Residue replacements in a nanobody designed against the YjcQ protein

The starting design is a 118-residue nanobody (VHH), modelled with all three CDR loops against the YjcQ protein from Veillonellaceae. Numbering is sequential along each chain and follows no antibody scheme.

Target sequence: MAKDDYHVIVYYLLSYLYYCLKHGIRPESKYLSLAEYPVKINEEYLAFIYTELLRKGFIAGVICGTVSVLGKGAVPVIKSYENTQITADGIEYLEHNGTMAKVWKAIQESGGLMLQLINAFQ

Starting design: EVQLVESGGGVVQPGGSLRLSCAASGFTISSYIMYWYRQAAGIERELIATIYGSGGTDYVDSVKGRFTISRDNSENTMYLQMNSLRAEDTGLYYCARPGTPDSPDDYWGQGTLVTVSS

Predicted starting complex, target first:
């Protein structure tokens, strides 16, 4: 699976947020914004992913919205990461969904920076 | 209490440079999308630069290649480096942070004046 795959990014985000919840750690914007991610992720795509996680009830607290950009119109953005947390439904999805298991297996098989990053959240 | 304080404005000649600062308190600047706006006399405020939580940036065409938005997370401060200044860049410069559902109004500084004298 590519590092910019929707399910890979979802696995990364839920794994990080669950790790933070378990350890009483406030999630850091550098991880939530994917600034430390092995590849650069398009901001509109990341805003889409966060919006889907909110709609599905897997996360809460993040503030999404739009900004008007001359020549582009309304552009989806993430306004604030400050209170982002995983929900119980998000934990259930991370731990028991077959796609999340396949993503984890693929990360383990490919190794590299992605495996190192995910292992830091164990 | 959220506060934004701009500084660094002044009078410069065309072609000159200035660096504006926006000191933030009451929130973590890297957790929010942040903006620079400018307002010339008799004109509505114009969004000119954006910095995302990721550190990514966007600019309006009129300032691309001349202005650079940045931040120093350890100082909780955002900057606007303005190079190759032109007379049309004269105006009041504001930094801004978006409101949230709990406090829906955007937060603004009081602004810092930039005058590019001919």
């Amino acid at each position: 699976m590519a590092k910019d795959d929707y399910h890979v990014i979802v696995y990364y985000l839920l794994s990080y947020l669950y790790y933070c919840l378990k350890h009483g750690i406030r999630p850091e914007s550098k991880y939530l914004s994917l600034a430390e991610y092995p590849v650069k992720i398009n901001e509109e795509y990341l805003a889409f992913i966060y919006t889907e996680l909110l709609r599905k009830g897997f996360i809460a607290g993040v503030i999404c919205g739009t900004v008007s950009v001359l020549g582009k119109g309304a552009v989806p953005v993430i306004k604030s990461y400050e209170n982002t947390q995983i929900t119980a439904d998000g934990i259930e999805y991370l731990e028991h969904n077959g796609t999340m298991a396949k993503v984890w297996k693929a990360i383990q098989e490919s190794g590299g920076l992605m495996l190192q990053l995910i292992n830091a959240f164990q | 209490e959220v506060q934004l304080v701009e500084s660094g404005g002044g009078v410069v000649q065309p072609g000159g440079s200035l660096r504006l600062s926006c000191a933030a308190s009451g929130f973590t600047i890297s957790s929010y999308i942040m903006y620079w706006y400018r307002q010339a006399a008799g004109i509505e405020r114009e969004l000119i630069a954006t910095i995302y939580g990721s550190g990514g940036t966007d600019y309006v065409d009129s300032v691309k290649g001349r202005f650079t938005i940045s931040r120093d997370n350890s100082e909780n401060t955002m900057y606007l480096q303005m190079n190759s200044l032109r007379a049309e860049d004269t105006g009041l410069y504001y930094c801004a942070r978006p409101g949230t559902p709990d406090s829906p109004d955007d937060y603004w500084g009081q602004g810092t004046l930039v005058t590019v004298s001919s």

CDR1 lies along a target strand and its adjoining loop, where binder S31 and I33 make backbone-to-backbone hydrogen bonds with target Y81 and K79, respectively. Binder S30 hydrogen-bonds to target S29, binder Y32 to target E82, and binder Y35 rests on target V67. In CDR2, Y52 and S54 meet E43 on a target helix. In CDR3, P98 lies against target K79 and P101 against target I63.

All structures here are predicted, and the binding outcomes are computed from their interfaces rather than measured. Each variant is compared with the parent sequence, meaning the best design up to that point.

1. P98W, in CDR3, is predicted to destabilize the complex strongly. The proline sits against target K79, whereas the tryptophan variant has no reliably predicted pose. The indole may be too large for this space, or the loop may depend on proline's restricted backbone. The starting design remains the parent sequence.

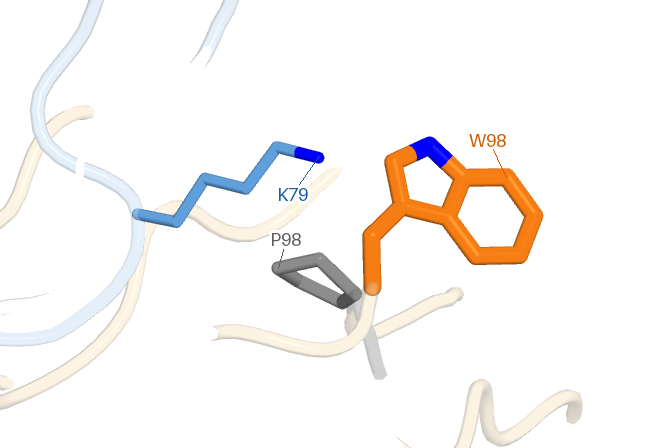
P98W overlaid on the parent pose near target K79, with the old side chain in gray, the new one in orange and the target in blue. Throughout, dashed lines are the polar contacts of just the one model drawn; the text counts only contacts that most of the models share.

2. S31G and I33P in CDR1, with P101F and D102T in CDR3, are predicted to destabilize the complex greatly. No dependable pose emerges. Proline lacks an amide hydrogen and could disrupt the backbone pairing of binder residue 33 with target K79, while glycine may loosen the segment beside target Y81. The individual effects are not separated.

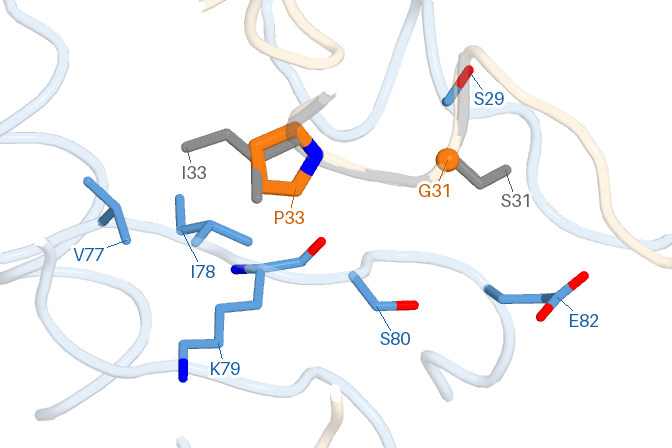
S31G and I33P overlaid on the parent pose, with target S29, V77, K79 and E82.

3. S31F, in CDR1, is predicted to stabilize the complex substantially. Phenylalanine keeps serine's backbone bond to target Y81 and its contact with E82, and adds packing against target S29 and Y81. The ring probably covers surface that the short serine cannot reach, without disturbing the main chain. This variant becomes the parent sequence.

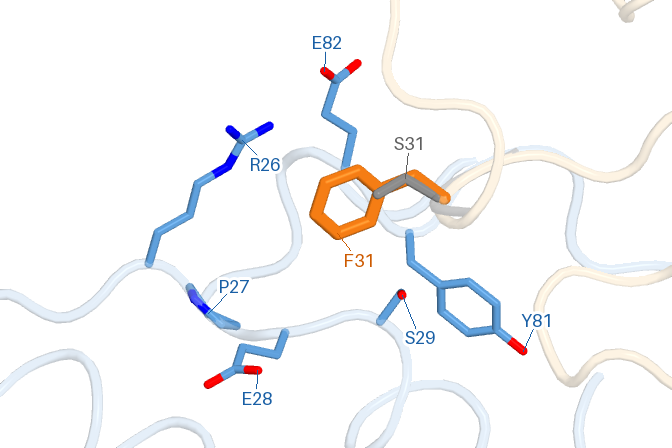
S31F among target R26, P27, E28, S29, Y81 and E82.

4. P98W, now in the presence of binder F31, is again predicted to destabilize the complex severely. With the proline beside target K79 replaced, the nanobody cannot be placed with confidence. The added CDR1 packing evidently does not compensate for tryptophan here, and P98 stays.

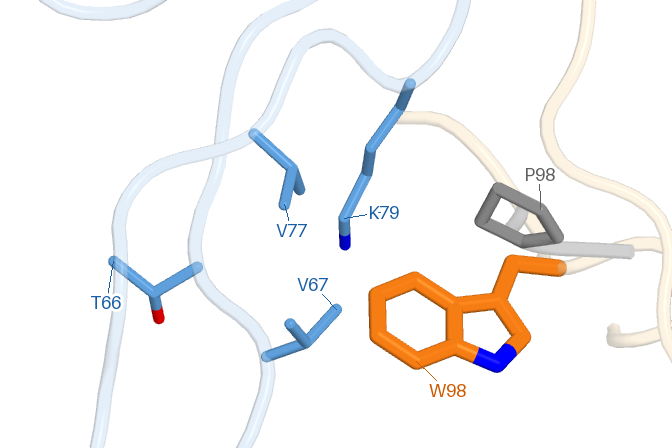
P98W with target T66, V67, V77 and K79.

5. Y32K, I33D and Y35W in CDR1, together with Y52N in CDR2, are predicted to destabilize the complex sharply. The parent side chains cover target S80, E82, V77, K79, V67 and E43, while the variant's pose is unresolved. Aspartate beside the nonpolar target V77 is one plausible cause, since burying a charge is costly, but three aromatic residues change too.

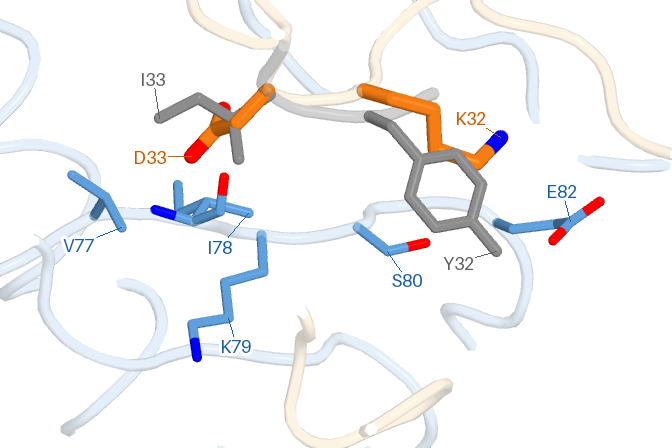
Y32K and I33D superimposed on the parent pose, with target V77, K79, S80 and E82.

6. G56S in CDR2 and D106N in CDR3 are together predicted to stabilize the complex. Glycine only grazes target E43, whereas serine packs against it and hydrogen-bonds to both target K40 and E43. A hydroxyl suits this oppositely charged pair because it can both accept and donate hydrogen bonds. Binder residue 106 has no persistent target contact in either form, so S56 is the likelier contributor, although it is not tested alone. Both replacements are carried forward.

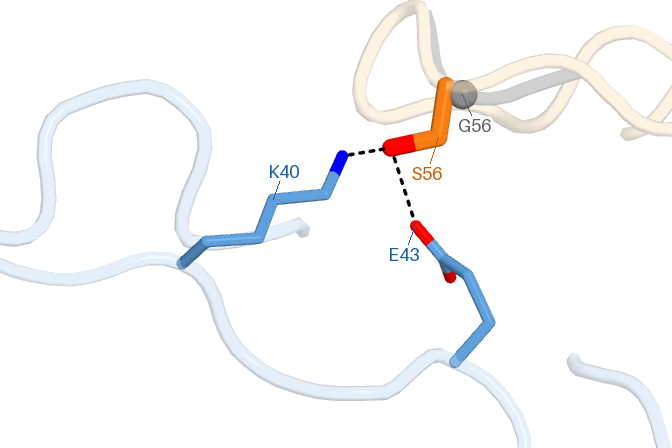
G56S beside target K40 and E43.

7. Combining S30D in CDR1, G53D in CDR2, and T100F and P101L in CDR3 is predicted to destabilize the complex greatly. In the parent, binder S30 hydrogen-bonds to target S29, G53 lies just within reach of target S33 and Y81, and both CDR3 residues rest on target I63. The variant gives no trustworthy pose. Crowding where glycine gains a charged side chain is possible, but unconfirmed.

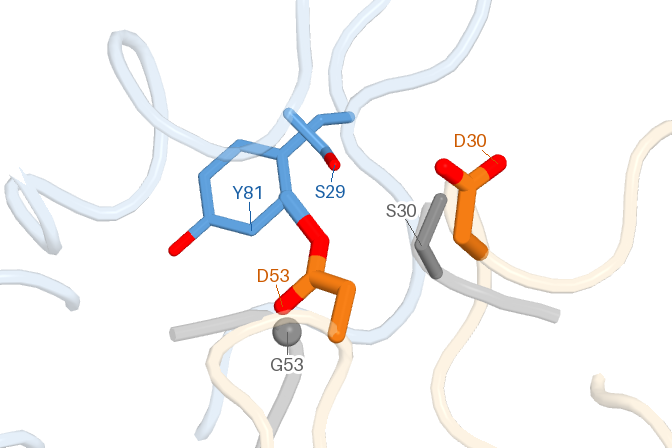
G53D and S30D with target S29 and Y81.

8. I33A in CDR1 with Y52N in CDR2 is predicted to destabilize the complex strongly. Alanine removes most of the side chain that lies on target V77 and K79, and asparagine removes the ring against target E43. The pose becomes uncertain even though no charge is introduced, suggesting that at least one of these larger side chains supplies needed packing.

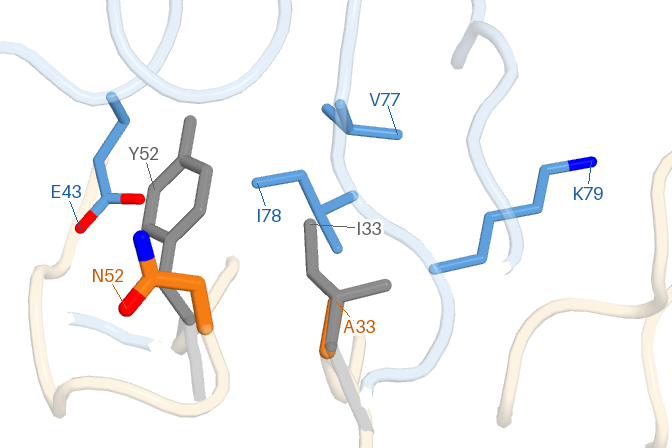
I33A and Y52N overlaid on the parent pose, with target E43, V77, I78 and K79.

9. S56Q in CDR2, with G99D, S103P and P104A in CDR3, is predicted to stabilize the complex. The longer glutamine retains a hydrogen bond to target E43, packs against K40 and E43, and bonds to the target I41 backbone, though serine's bond to K40 is gone. Binder D99 and P103 only brush the target, and A104 makes no lasting contact. However, binder T100 and P101 gain backbone hydrogen bonds to target K79, while T100 gives up its packing on target I63. The benefit may come from glutamine's reach, a reshaped CDR3 or both. All four replacements enter the parent sequence.

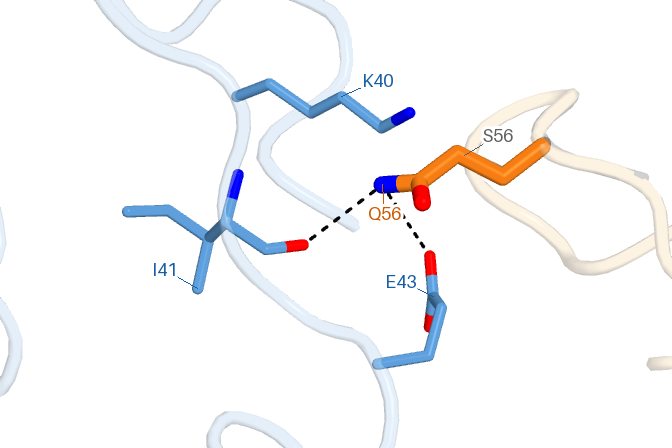
S56Q with target K40, I41 and E43.

10. F31G, I33P, Q56A and P103S, spread across the three CDRs, are predicted to destabilize the complex severely. They remove the ring against target Y81 and the amide that bonds to target I41 and E43, and put proline where the backbone pairs with target K79. As in variant 2, which shares G31 and P33, no reliable pose results.

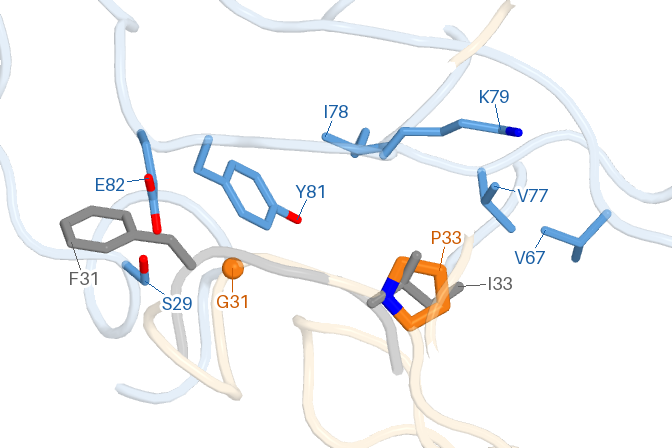
F31G and I33P with target S29, V77, K79, Y81 and E82.

11. F31S in CDR1, Q56S in CDR2, and P101Y and N106D in CDR3 are predicted to destabilize the complex substantially. Binder S31 keeps the backbone bond to target Y81 but loses the packing on target R26, S29 and Y81. Binder S56 no longer bonds to target I41, and although Y101 still rests on target I63, the CDR3 backbone bonds to target K79 disappear. Losses in several loops probably add up.

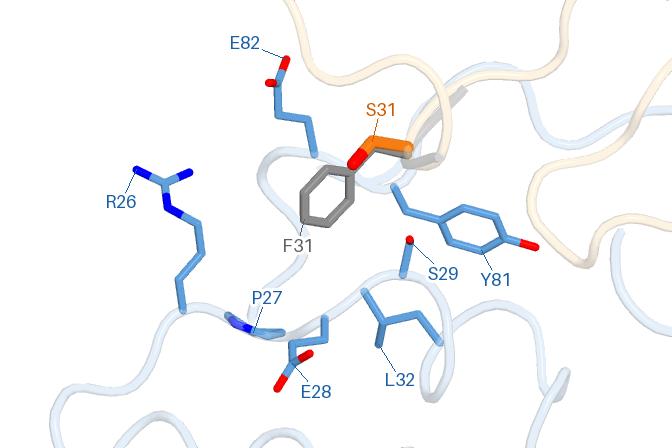
F31S with target R26, S29, L32, Y81 and E82.

12. P103D, in CDR3, is predicted to leave the stability of the complex essentially unchanged. Proline only skims target T66, V67 and K79, whereas aspartate forms a salt bridge with K79. Meanwhile, binder P101 loses its backbone bond to that lysine. One polar interaction seems to offset the other, so a new salt bridge need not bring a net gain. The parent sequence keeps P103.

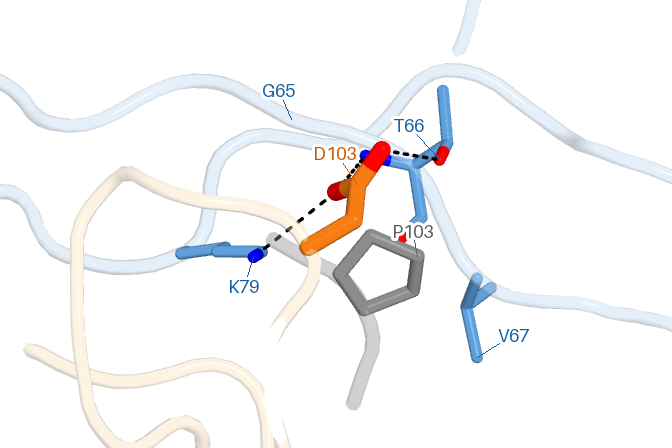
P103D with target G65, T66, V67 and K79.

13. F31S and I33L in CDR1, plus D99G and P101Y in CDR3, are predicted to destabilize the complex strongly. Leucine reproduces isoleucine's contacts with target V77 and K79, and binder residue 99 remains peripheral. Binder Y101 keeps its backbone bond to target K79 but leaves I63, while S31 again lacks phenylalanine's broad packing. The missing ring is a likely cause, consistent with variant 3, but the other replacements may contribute.

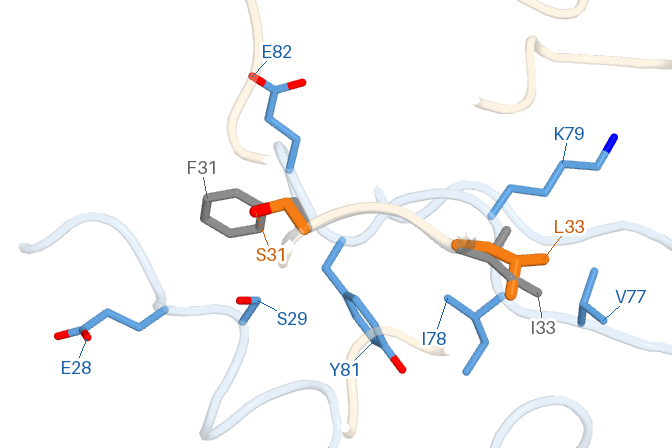
F31S and I33L with target S29, V77, K79, Y81 and E82.

14. Y35V alone, in CDR1, is predicted to destabilize the complex greatly. Tyrosine rests on target V67, while the shorter valine finds no consistent partner and the nanobody shifts. Binder I33 loses its packing and backbone bond with target K79, and Y32 loses its packing on target E82. New contacts, from framework L47 to target V69 and L70 and from binder Y32 to target S80, do not compensate. Y35 therefore appears to help hold CDR1 in register, and it is retained.

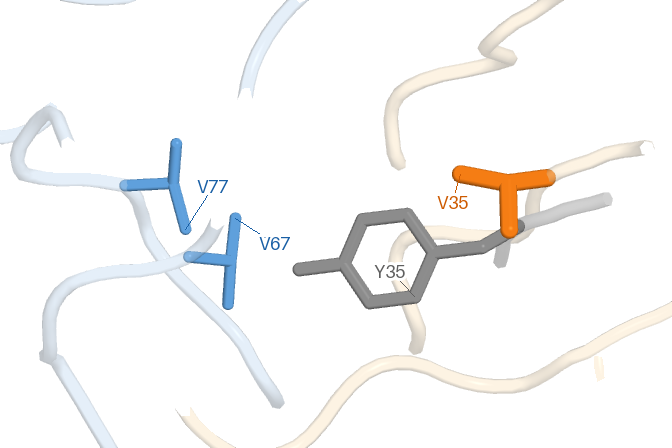
Y35V with target V67 and V77.

15. I33Q in CDR1 with P101Y in CDR3 is predicted to destabilize the complex sharply. A polar amide replaces the hydrocarbon on target V77, a large ring replaces the proline on target I63, and the pose is left undefined. Because variants 11 and 13 retain a pose with Y101, glutamine is the more likely reason for that loss.

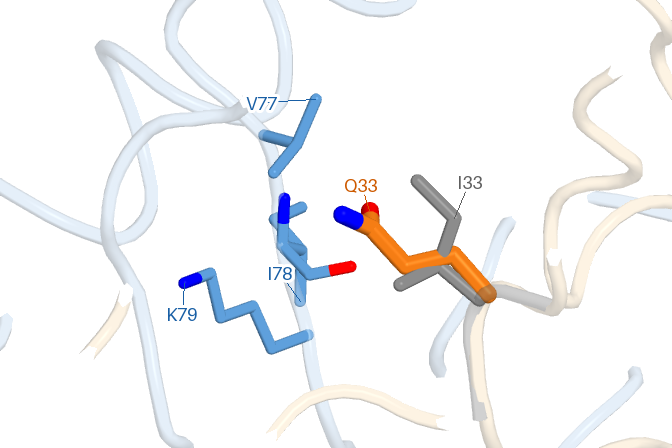
I33Q superimposed on the parent pose, with target V77, I78 and K79.

16. Y32H in CDR1, Q56Y in CDR2, and P98W and P103Q in CDR3 are predicted to destabilize the complex severely. No convincing pose is found. P98W has this effect alone in earlier parents and may suffice here, so little can be inferred about histidine beside target E82 or tyrosine beside target K40 and E43.

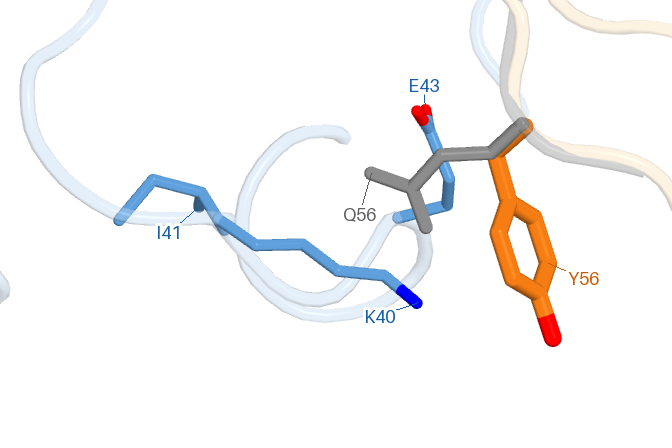
Q56Y overlaid on the parent pose, with target K40, I41 and E43.

17. F31H and Y32R in CDR1, G53L in CDR2 and D102Q in CDR3 are jointly predicted to destabilize the complex greatly. The parent's rings lie on target S80, Y81 and E82, and the variant cannot be positioned reliably. More polar side chains may pack less well there, and leucine may crowd the space near target Y81. Any attraction between the new arginine and target E82 does not rescue the combination.

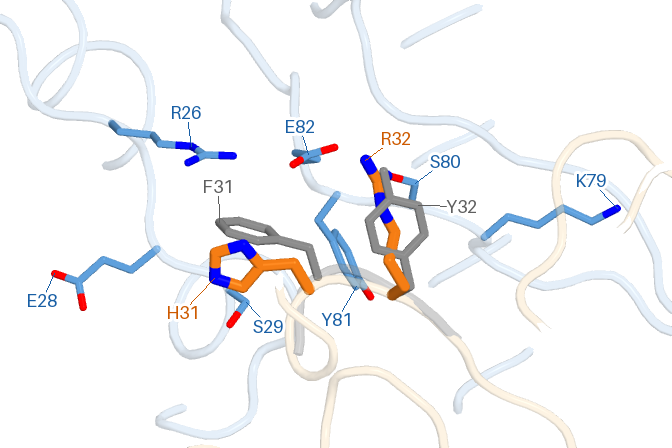
F31H and Y32R overlaid on the parent pose, with target R26, S29, S80, Y81 and E82.

18. F31I and I33R in CDR1, Q56S in CDR2 and P101F in CDR3 are predicted to destabilize the complex strongly. With no dependable pose, contacts cannot establish the cause. Arginine is plausibly a poor match for the nonpolar target V77 and the positive K79, and isoleucine may not cover target Y81 as the flat ring does. The parent sequence is unchanged.

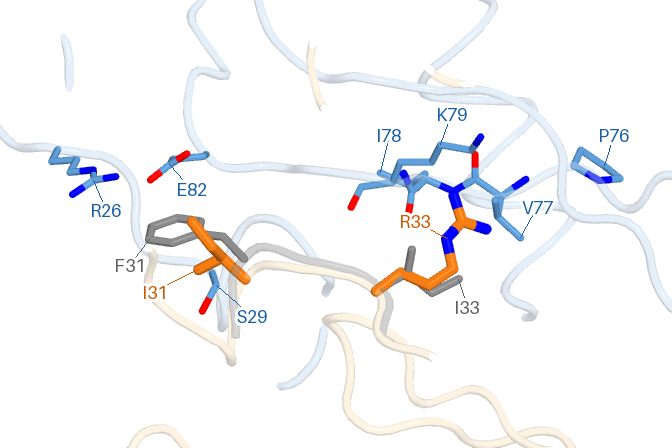
F31I and I33R superimposed on the parent pose, with target R26, S29, V77, K79 and E82.

The best design overall is variant 9, which differs from the start by S31F, G56Q, G99D, S103P, P104A and D106N. Its interface is modelled with confidence, and its complex is predicted to be much more stable than the starting one.

Final design: EVQLVESGGGVVQPGGSLRLSCAASGFTISFYIMYWYRQAAGIERELIATIYGSGQTDYVDSVKGRFTISRDNSENTMYLQMNSLRAEDTGLYYCARPDTPDPADNYWGQGTLVTVSS

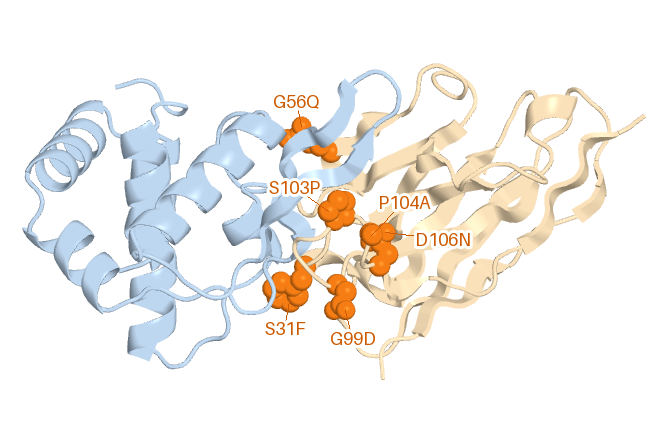
The whole final complex, with the target in pale blue, the binder in pale orange and the side chains that differ from the start as orange spheres.

Against this target, the predictions favor a CDR1 that pairs its backbone with target K79 and Y81 and surrounds those bonds with large side chains. Single replacements support phenylalanine at binder position 31, against target S29 and Y81, and tyrosine at 35, against target V67. Combined replacements suggest, less directly, keeping a nonpolar isoleucine at 33 and tyrosines at 32 and 52. At binder position 56, the favored designs offer a neutral hydrogen-bonding side chain to target K40 and E43, with glutamine also reaching the I41 backbone. In CDR3 they keep P98 against target K79 and P101 against target I63, and the best directs backbone hydrogen bonds toward K79.

The predictions disfavor tryptophan at binder position 98 and valine at 35. With less certainty, they also argue against proline, alanine or polar and charged residues at 33, giving up phenylalanine at 31, and enlarging G53 or P101. A salt bridge from position 103 to target K79 brings no predicted advantage when a backbone bond to that lysine is lost along with it.